# Editing a minibinder against a Terriglobia transmembrane protein

The surface this binder covers combines an exposed strand edge with a neighboring patch of helices, where nonpolar side chains lie among charged ones. It belongs to a transmembrane protein from Terriglobia, and the sequence here may be a single domain.

Target sequence: MRLHAQRTRILTGLALFGLLAGSRAATSEPEDELKSAIVLSFLRYSEWPHRASAGTPLTVGVLGRTSFAQVLHRALDGKVVNDRAIRLLEIKSAGELQGCQVLYVASEKAVEIKPALAEAHSMHALTIGESDHFLEYGGAVNLLLVDGHMSFEVNLQALAGTGVEISSKLLRYGQIKGRRP

Starting binder, 69 residues: SDDGKVPVRLGISVEEFEEYIQRERERRRRNGDDDDDDDDDDDESSDEYVDFAMERVMREFLRQLRRLQ

Structure prediction before any mutation:
């Protein structure tokens, strides 16, 4: 089944003030909030093969743009996923990745991306990025816009290297939020 | 081409999501006055729409992974 939700009310009120808000740079806050929702979905539906203890924190590291780290922090704050609290860490370099199950690379600079991916790979962390060539550098999941719509692409070899599996609970009855039209 | 890549479309535009976020922020502002009684359907529909979209996308992704492995 395809998602054909054309819910757009046309021009959606890009008020002139929105142009002045300064979210014009590389990404906007609504875009970052949608990216954060995708990250949360990966947290909810991923399973790590070696560390499935209730009560153990699920640690997410963020490298790069502080503005995204702030948006992601708001999206994850107070959330409990599969009986695990979520801990967000802003990191400055690959050496700070210890204990991360997920690394979000909010950077377009290869000089930042490549060392972080090498360290994440050695730790079997799930990597999520938002830049060209992220998957070619060995990243597992890359977020992108296609004609204004959020999408992601996955590098299967990199994902397999993490040992992370997408939870089969998605295929069981009652795991959907249930209120189907 | 890249045999190891699996594209996944979310089907939500950034503009649609921006409208959802603006409605959610407005609802939270009003609820700060202790008036959070259930009322209209639009806020509830917006939350469920995004949650359904995300779960549906992840389910389809899982099905694709199983076929390719």
């Amino acid at each position: 089944m395809r998602l054909h939700a054309q819910r757009t009310r046309i021009l959606t009120g890009l008020a002139l003030f929105g142009l002045l808000a300064g979210s014009r740079a590389a990404t906007s806050e609504p875009e970052d909030e949608l990216k954060s929702a995708i990250v949360l979905s990966f947290l909810r539906y991923s399973e790590w093969p070696h560390r499935a203890s209730a009560g153990t924190p699920l640690t997410v590291g963020v490298l790069g743009r502080t503005s995204f780290a702030q948006v992601l922090h708001r999206a994850l704050d107070g959330k409990v996923v599969n009986d695990r609290a979520i801990r967000l860490l802003e990191i400055k370099s690959a050496g700070e990745l210890q204990g991360c199950q997920v690394l979000y690379v909010a950077s377009e600079k290869a000089v930042e991306i490549k060392p972080a991916l090498a360290e994440a790979h050695s730790m079997h962390a799930l990597t999520i990025g938002e830049s060209d060539h992220f998957l070619e550098y060995g990243g597992a999941v890359n977020l992108l816009l296609v004609d204004g719509h959020m999408s992601f692409e996955v590098n299967l070899q990199a994902l397999a290297g993490t040992g992370v599996e997408i939870s089969s609970k998605l295929l069981r009855y009652g795991q959907i939020k249930g209120r189907r039209p | 081409s890249d045999d190891g890549k699996v594209p996944v479309r979310l089907g939500i535009s950034v503009e649609e999501f921006e409208e959802y976020i603006q409605r959610e922020r407005e609802r939270r502002r009003r609820n700060g006055d202790d008036d959070d009684d259930d009322d209209d359907d639009d806020d509830e529909s917006s939350d469920e729409y995004v949650d359904f979209a995300m779960e549906r996308v992840m389910r389809e992704f899982l099905r694709q992974l199983r076929r390719l492995q």

The binder's two short strands form backbone hydrogen bonds with target M150, F152 and V154. Its first helix covers target P30, E33 and L34, while its second runs across target I38, F42, I166 and L170.

All structures and binding outcomes here are computer predictions, and none is measured. Each trial edits the template, meaning the best design so far, and is judged against it.

## Trial 1: D51E

D51E raises predicted affinity. In the binder's second helix, aspartate only grazes target R44, whereas glutamate forms a salt bridge with it. The extra methylene probably brings the same negative charge within reach. Nearby, binder M54 gains contact with target F42 and F152 as binder F61 loses it. The edit joins the template.

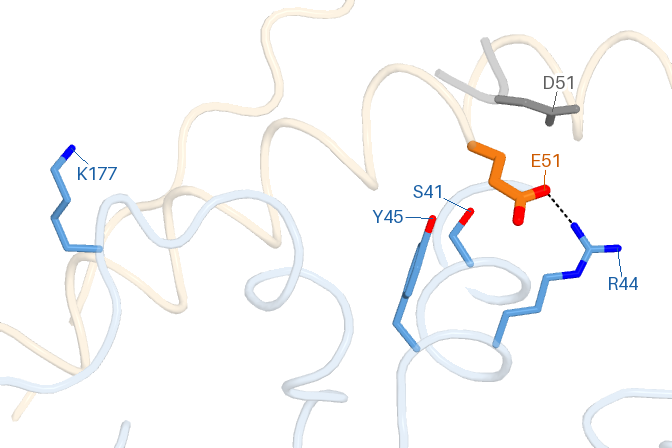
D51E beside target S41, R44 and Y45, with the old side chain in gray, the new one in orange and target residues in blue. These views use one predicted model apiece and draw its polar contacts as dashes; the description keeps to bonds found in a majority of the models.

## Trial 2: G11L

With G11L, the design is less likely to bind, by the model. Glycine in the binder's second strand makes a backbone hydrogen bond with target M150, but leucine holds no lasting contact. Strand pairing here may depend on glycine's small size or on the backbone angles it allows. The template keeps G11.

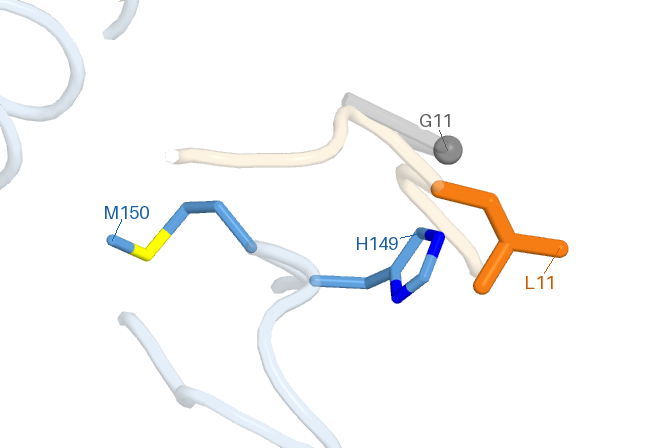
G11L with target H149 and M150.

## Trial 3: I12N and R59F

Predicted affinity falls sharply with I12N and R59F, and the binder cannot be placed reliably. In the template, strand residue I12 touches target L34 and pairs with the backbone of target M150, while helix residue R59 hydrogen-bonds to the backbone of target L170. Asparagine removes nonpolar surface, and a phenylalanine side chain cannot donate that hydrogen bond. Either could be responsible, and neither is kept.

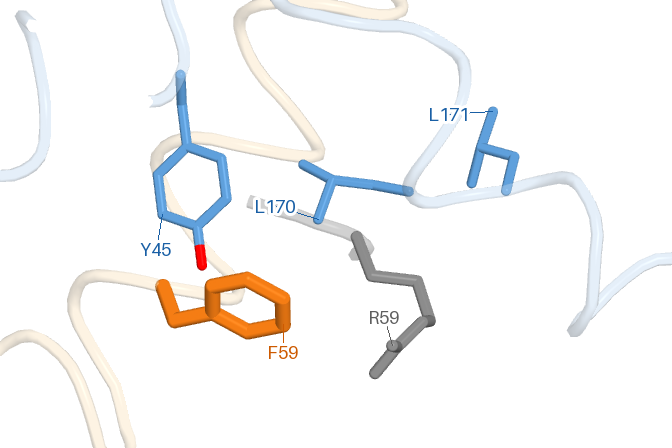
R59F, laid onto the template's pose, near target Y45, L170 and L171.

## Trial 4: V50W

V50W is computed to be unfavorable. Valine on the second helix nestles against target A37 and I38, while tryptophan finds no stable partner. The salt bridge from binder D47 to target K79 also disappears. The indole ring is probably too large for this meeting of helices, so V50 stays.

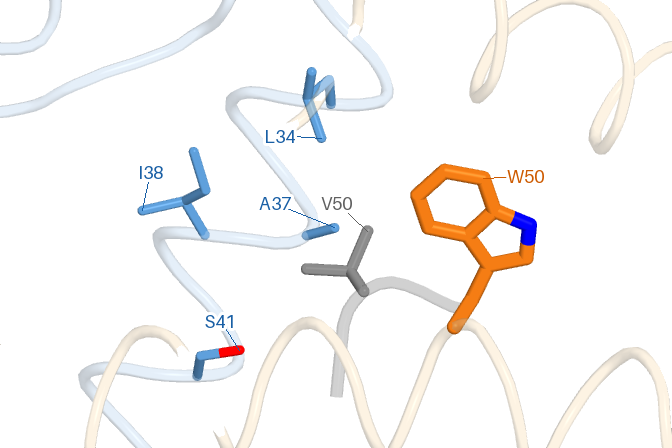
V50W with target L34, A37, I38 and S41.

## Trial 5: F17G

F17G lowers predicted affinity. The ring on the binder's first helix lies against target E33 and L34, and glycine leaves nothing to replace it. Lost packing is a likely cause, and glycine's flexibility may also loosen the helix. The edit is dropped.

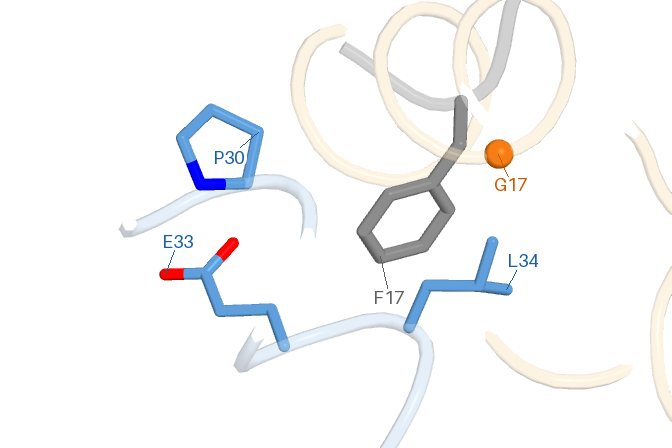
F17G with target P30, E33 and L34.

## Trial 6: R66A

By the model, R66A makes binding less likely. Near the end of the second helix, arginine rests against target L171, a contact alanine does not maintain. Binder M58 also parts from target I166. Arginine's long hydrocarbon stem can serve as a packing surface, which may be its role here. The template retains R66.

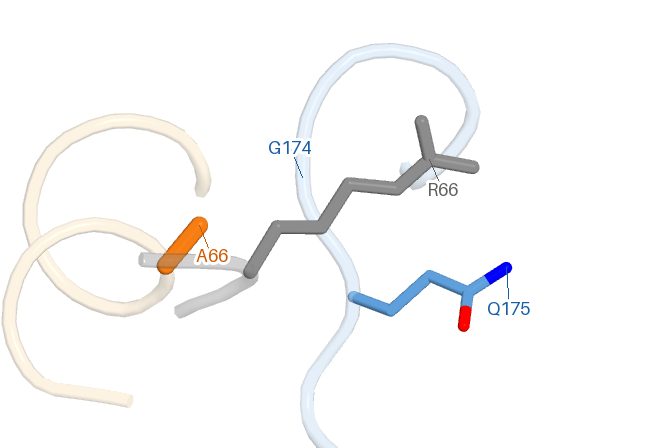
R66A near target G174 and Q175, with the old binder laid onto the new pose.

## Trial 7: F61E

F61E is computed to be strongly unfavorable. In the template, this second-helix phenylalanine sits among target V154, L156 and I166. The variant has no dependable pose, so its contacts are unknown. Burying a carboxylate among nonpolar side chains would cost its hydration without supplying a partner, which plausibly explains the loss. F61 stays.

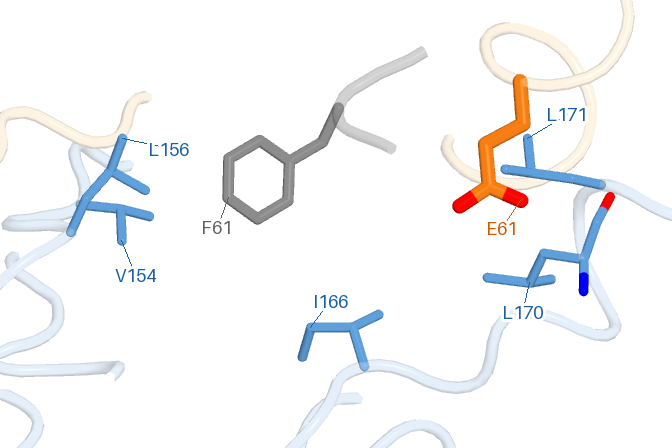
F61E, laid onto the template's pose, with target V154, L156 and I166.

## Trial 8: D47I

Predicted affinity rises with D47I. This second-helix position gives up a salt bridge to target K79 and instead leans on target L40. Farther along, binder L62 and L65 gain contact with target S168 and I166 respectively, though some other contacts lapse. An exposed salt bridge competes with water, so covering a leucine may be worth more. The template now carries I47 and E51.

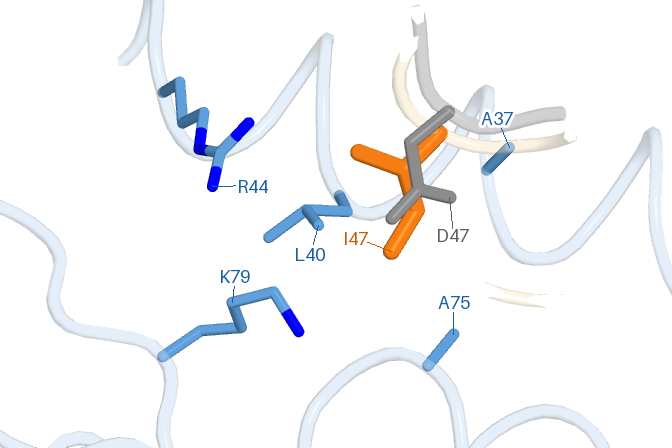
D47I with target L40, A75 and K79, the old binder laid onto the new pose.

## Trial 9: E48P

E48P leaves the design less likely to bind, by the model. Neither residue holds a steady contact with the target, so the interface offers no explanation. Proline lacks the amide hydrogen that helical bonding uses and may distort the second helix. The edit is set aside.

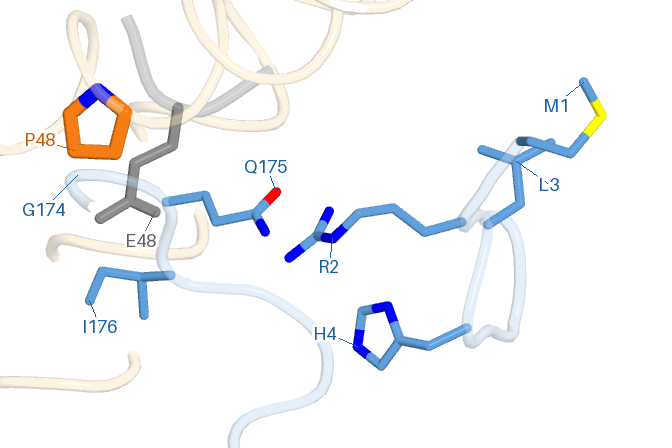
E48P with target residues including M1, R2, G174 and Q175.

## Trial 10: Y49A

Y49A brings a large fall in predicted affinity. Neither tyrosine nor alanine engages the target consistently from this second-helix position, and binder R9 even gains a hydrogen bond to target H149. The contacts do not explain the result, though tyrosine may support the binder's own fold. Y49 remains.

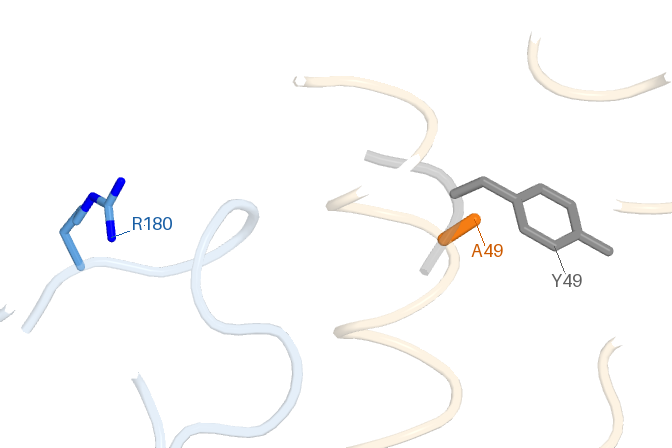
Y49A with target R180.

## Trial 11: V50F and E51D

Together, V50F and E51D are computed to be highly unfavorable, and no trustworthy pose emerges. The template's V50 fits against target A37 and I38, and its E51 pairs with target R44. Phenylalanine may crowd the site, as tryptophan seems to, while aspartate undoes the edit from trial 1. Their shares of the loss cannot be separated, and both are discarded.

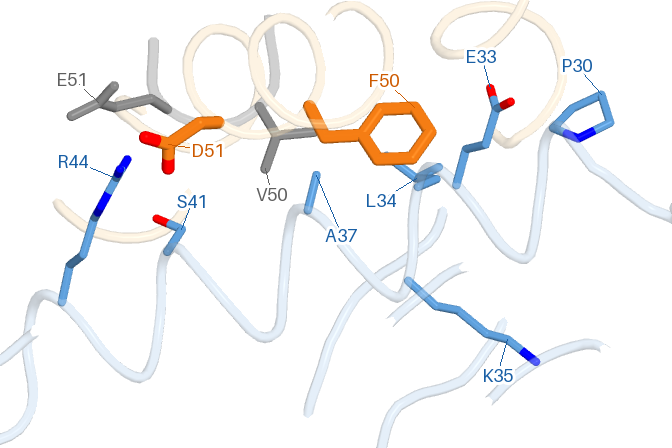
V50F and E51D, laid onto the template's pose, with target L34, A37, S41 and R44.

## Trial 12: R27S and M58V

The model finds binding much less likely with R27S and M58V. Position 27, in the first helix, has no persistent target contact either way. In the second helix, methionine reaches target F42 and Y45, whereas valine meets target L170 and L171, and binder L62 and L65 lose target I166. A short, branched side chain may fill this space poorly, although R27S could also contribute. Neither edit is carried forward.

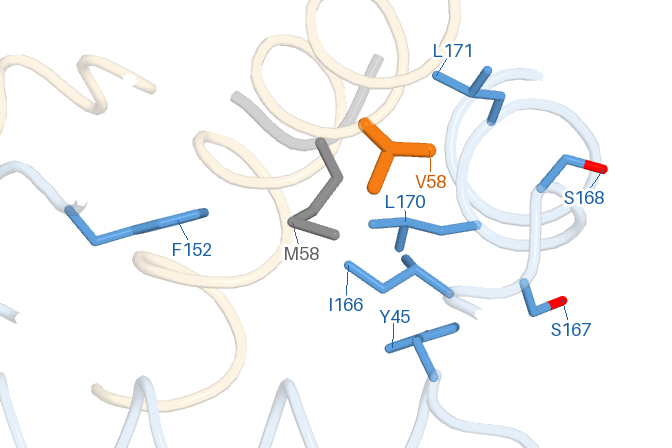
M58V with target Y45, I166, L170 and L171.

## Trial 13: M58Q

M58Q cuts predicted affinity steeply. Glutamine touches target L170 in place of F42 and Y45, and the binder shifts, separating its F61 from target V154 and its L62 from target I166. Glutamine has roughly methionine's length but a polar tip. Read alongside valine, this suggests that the site needs both reach and nonpolar character. M58 stays.

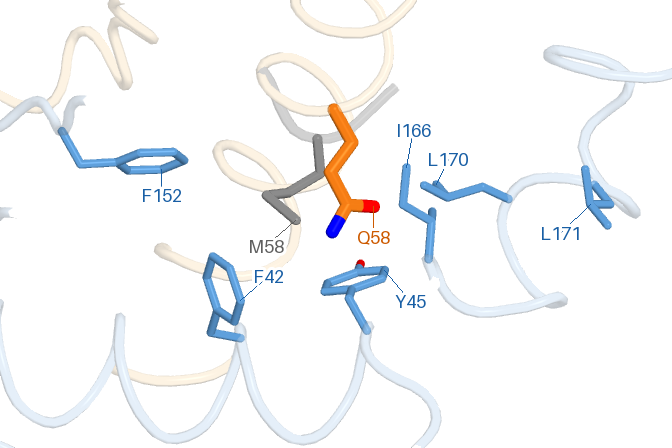
M58Q with target F42, Y45, F152 and L170.

## Trial 14: I12L and E55I

I12L with E55I is computed to be favorable. In the second strand, leucine preserves isoleucine's contact with target L34 and its backbone bond to target M150. In the second helix, position 55 moves from target L171 to target Y45 and Y173, whose rings suit a nonpolar partner. Binder M58 trades target Y45 for I166 and L170, and binder E51 loses its salt bridge. The contacts change more at position 55, but neither edit is tested alone. Both enter the template.

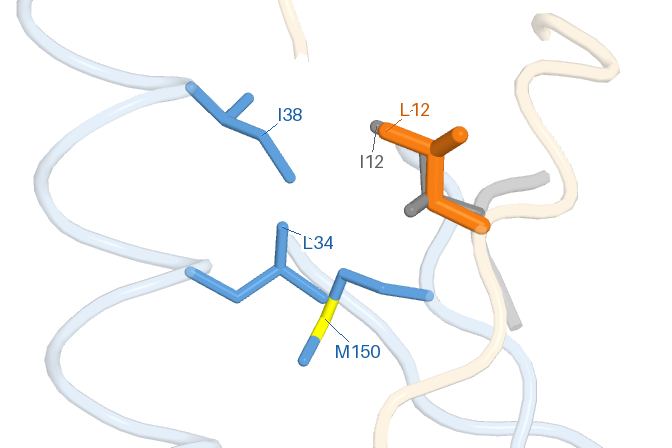
I12L with target L34, I38 and M150.

## Trial 15: V6I and L62R

Predicted affinity drops with V6I and L62R. In the first strand, isoleucine keeps valine's contacts with target V154 and L156. In the second helix, arginine still touches target I166 and adds a hydrogen bond to its backbone, but exchanges target L171 for S168. Binder G11 also loses its hydrogen bonds to the target strand. A charge may be costly on this nonpolar patch, though V6I cannot be excluded. The template is unchanged.

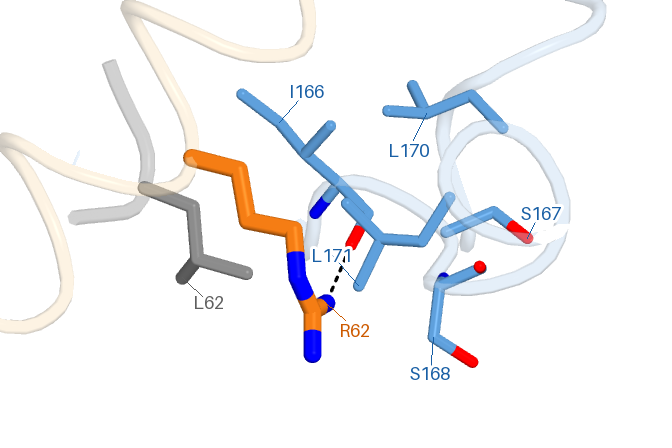
L62R with target I166, S168 and L171.

## Trial 16: R59M

R59M makes the design far less likely to bind, by the model. Arginine lies along target L170 and L171 and hydrogen-bonds to the L170 backbone. Methionine touches target L170 and G174 but cannot supply that bond. Phenylalanine in trial 3 cannot either, which is consistent with a need for a donor here. R59 is retained.

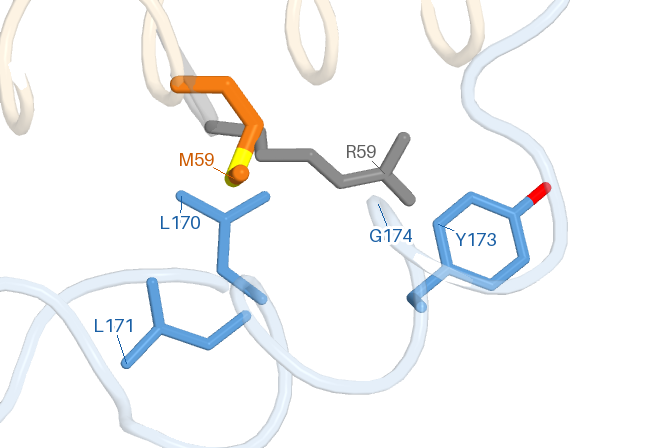
R59M with target L170, L171, Y173 and G174.

## Trial 17: F17I and D43R

The pair F17I and D43R is computed to be unfavorable. Isoleucine keeps target L34 but loses the ring's reach to target P30 and E33. Early in the second helix, position 43 still touches target R74, now placing positive charges together. Reduced packing and repulsion are both plausible causes, and neither edit is adopted.

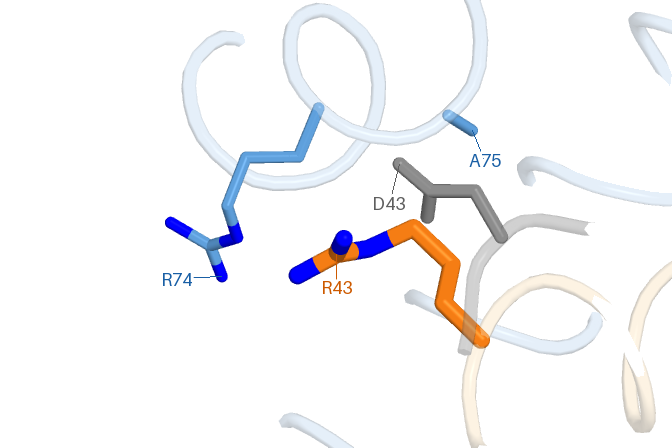
D43R with target R74 and A75.

## The final design

The best design overall comes from trial 14 and carries I12L, D47I, D51E and E55I. By the model, it is far more likely to bind than the starting design.

Final sequence: SDDGKVPVRLGLSVEEFEEYIQRERERRRRNGDDDDDDDDDDDESSIEYVEFAMIRVMREFLRQLRRLQ

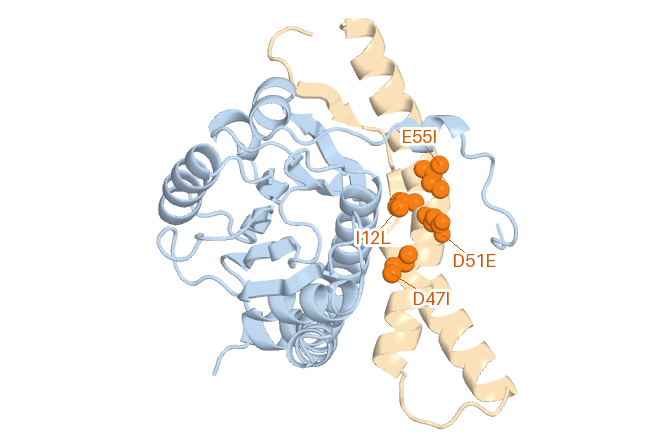
The final complex, with the target in pale blue, the binder in pale orange and the side chains that differ from the start as orange spheres.

## What this target wants from a binder

The predictions favor backbone pairing along the target's strand edge, through binder V6, V8, G11 and L12, with glycine preferred to leucine at position 11. On the first helix, they favor a broad ring at position 17 to cover target P30, E33 and L34.

The second helix supplies most of the nonpolar interface. The favored arrangement has isoleucine at 47 against target L40, a compact residue at 50, methionines at 54 and 58 reaching target F42 and F152, and F61 and L62 around target I166. Binder I55 beside the target's tyrosines is favored in company with L12. Among polar residues, the predictions prefer arginine at 59 for the target's L170 backbone, arginine over alanine at 66, and glutamate over aspartate at 51, although that salt bridge is absent from the final complex.

The predictions argue against polar or charged side chains at binder positions 58 and 61, bulky rings at 50 and proline at 48. Less certainly, because the edits come in pairs, they disfavor arginine at 43 or 62. They also favor keeping Y49, a reminder that a residue can matter without steadily touching the target.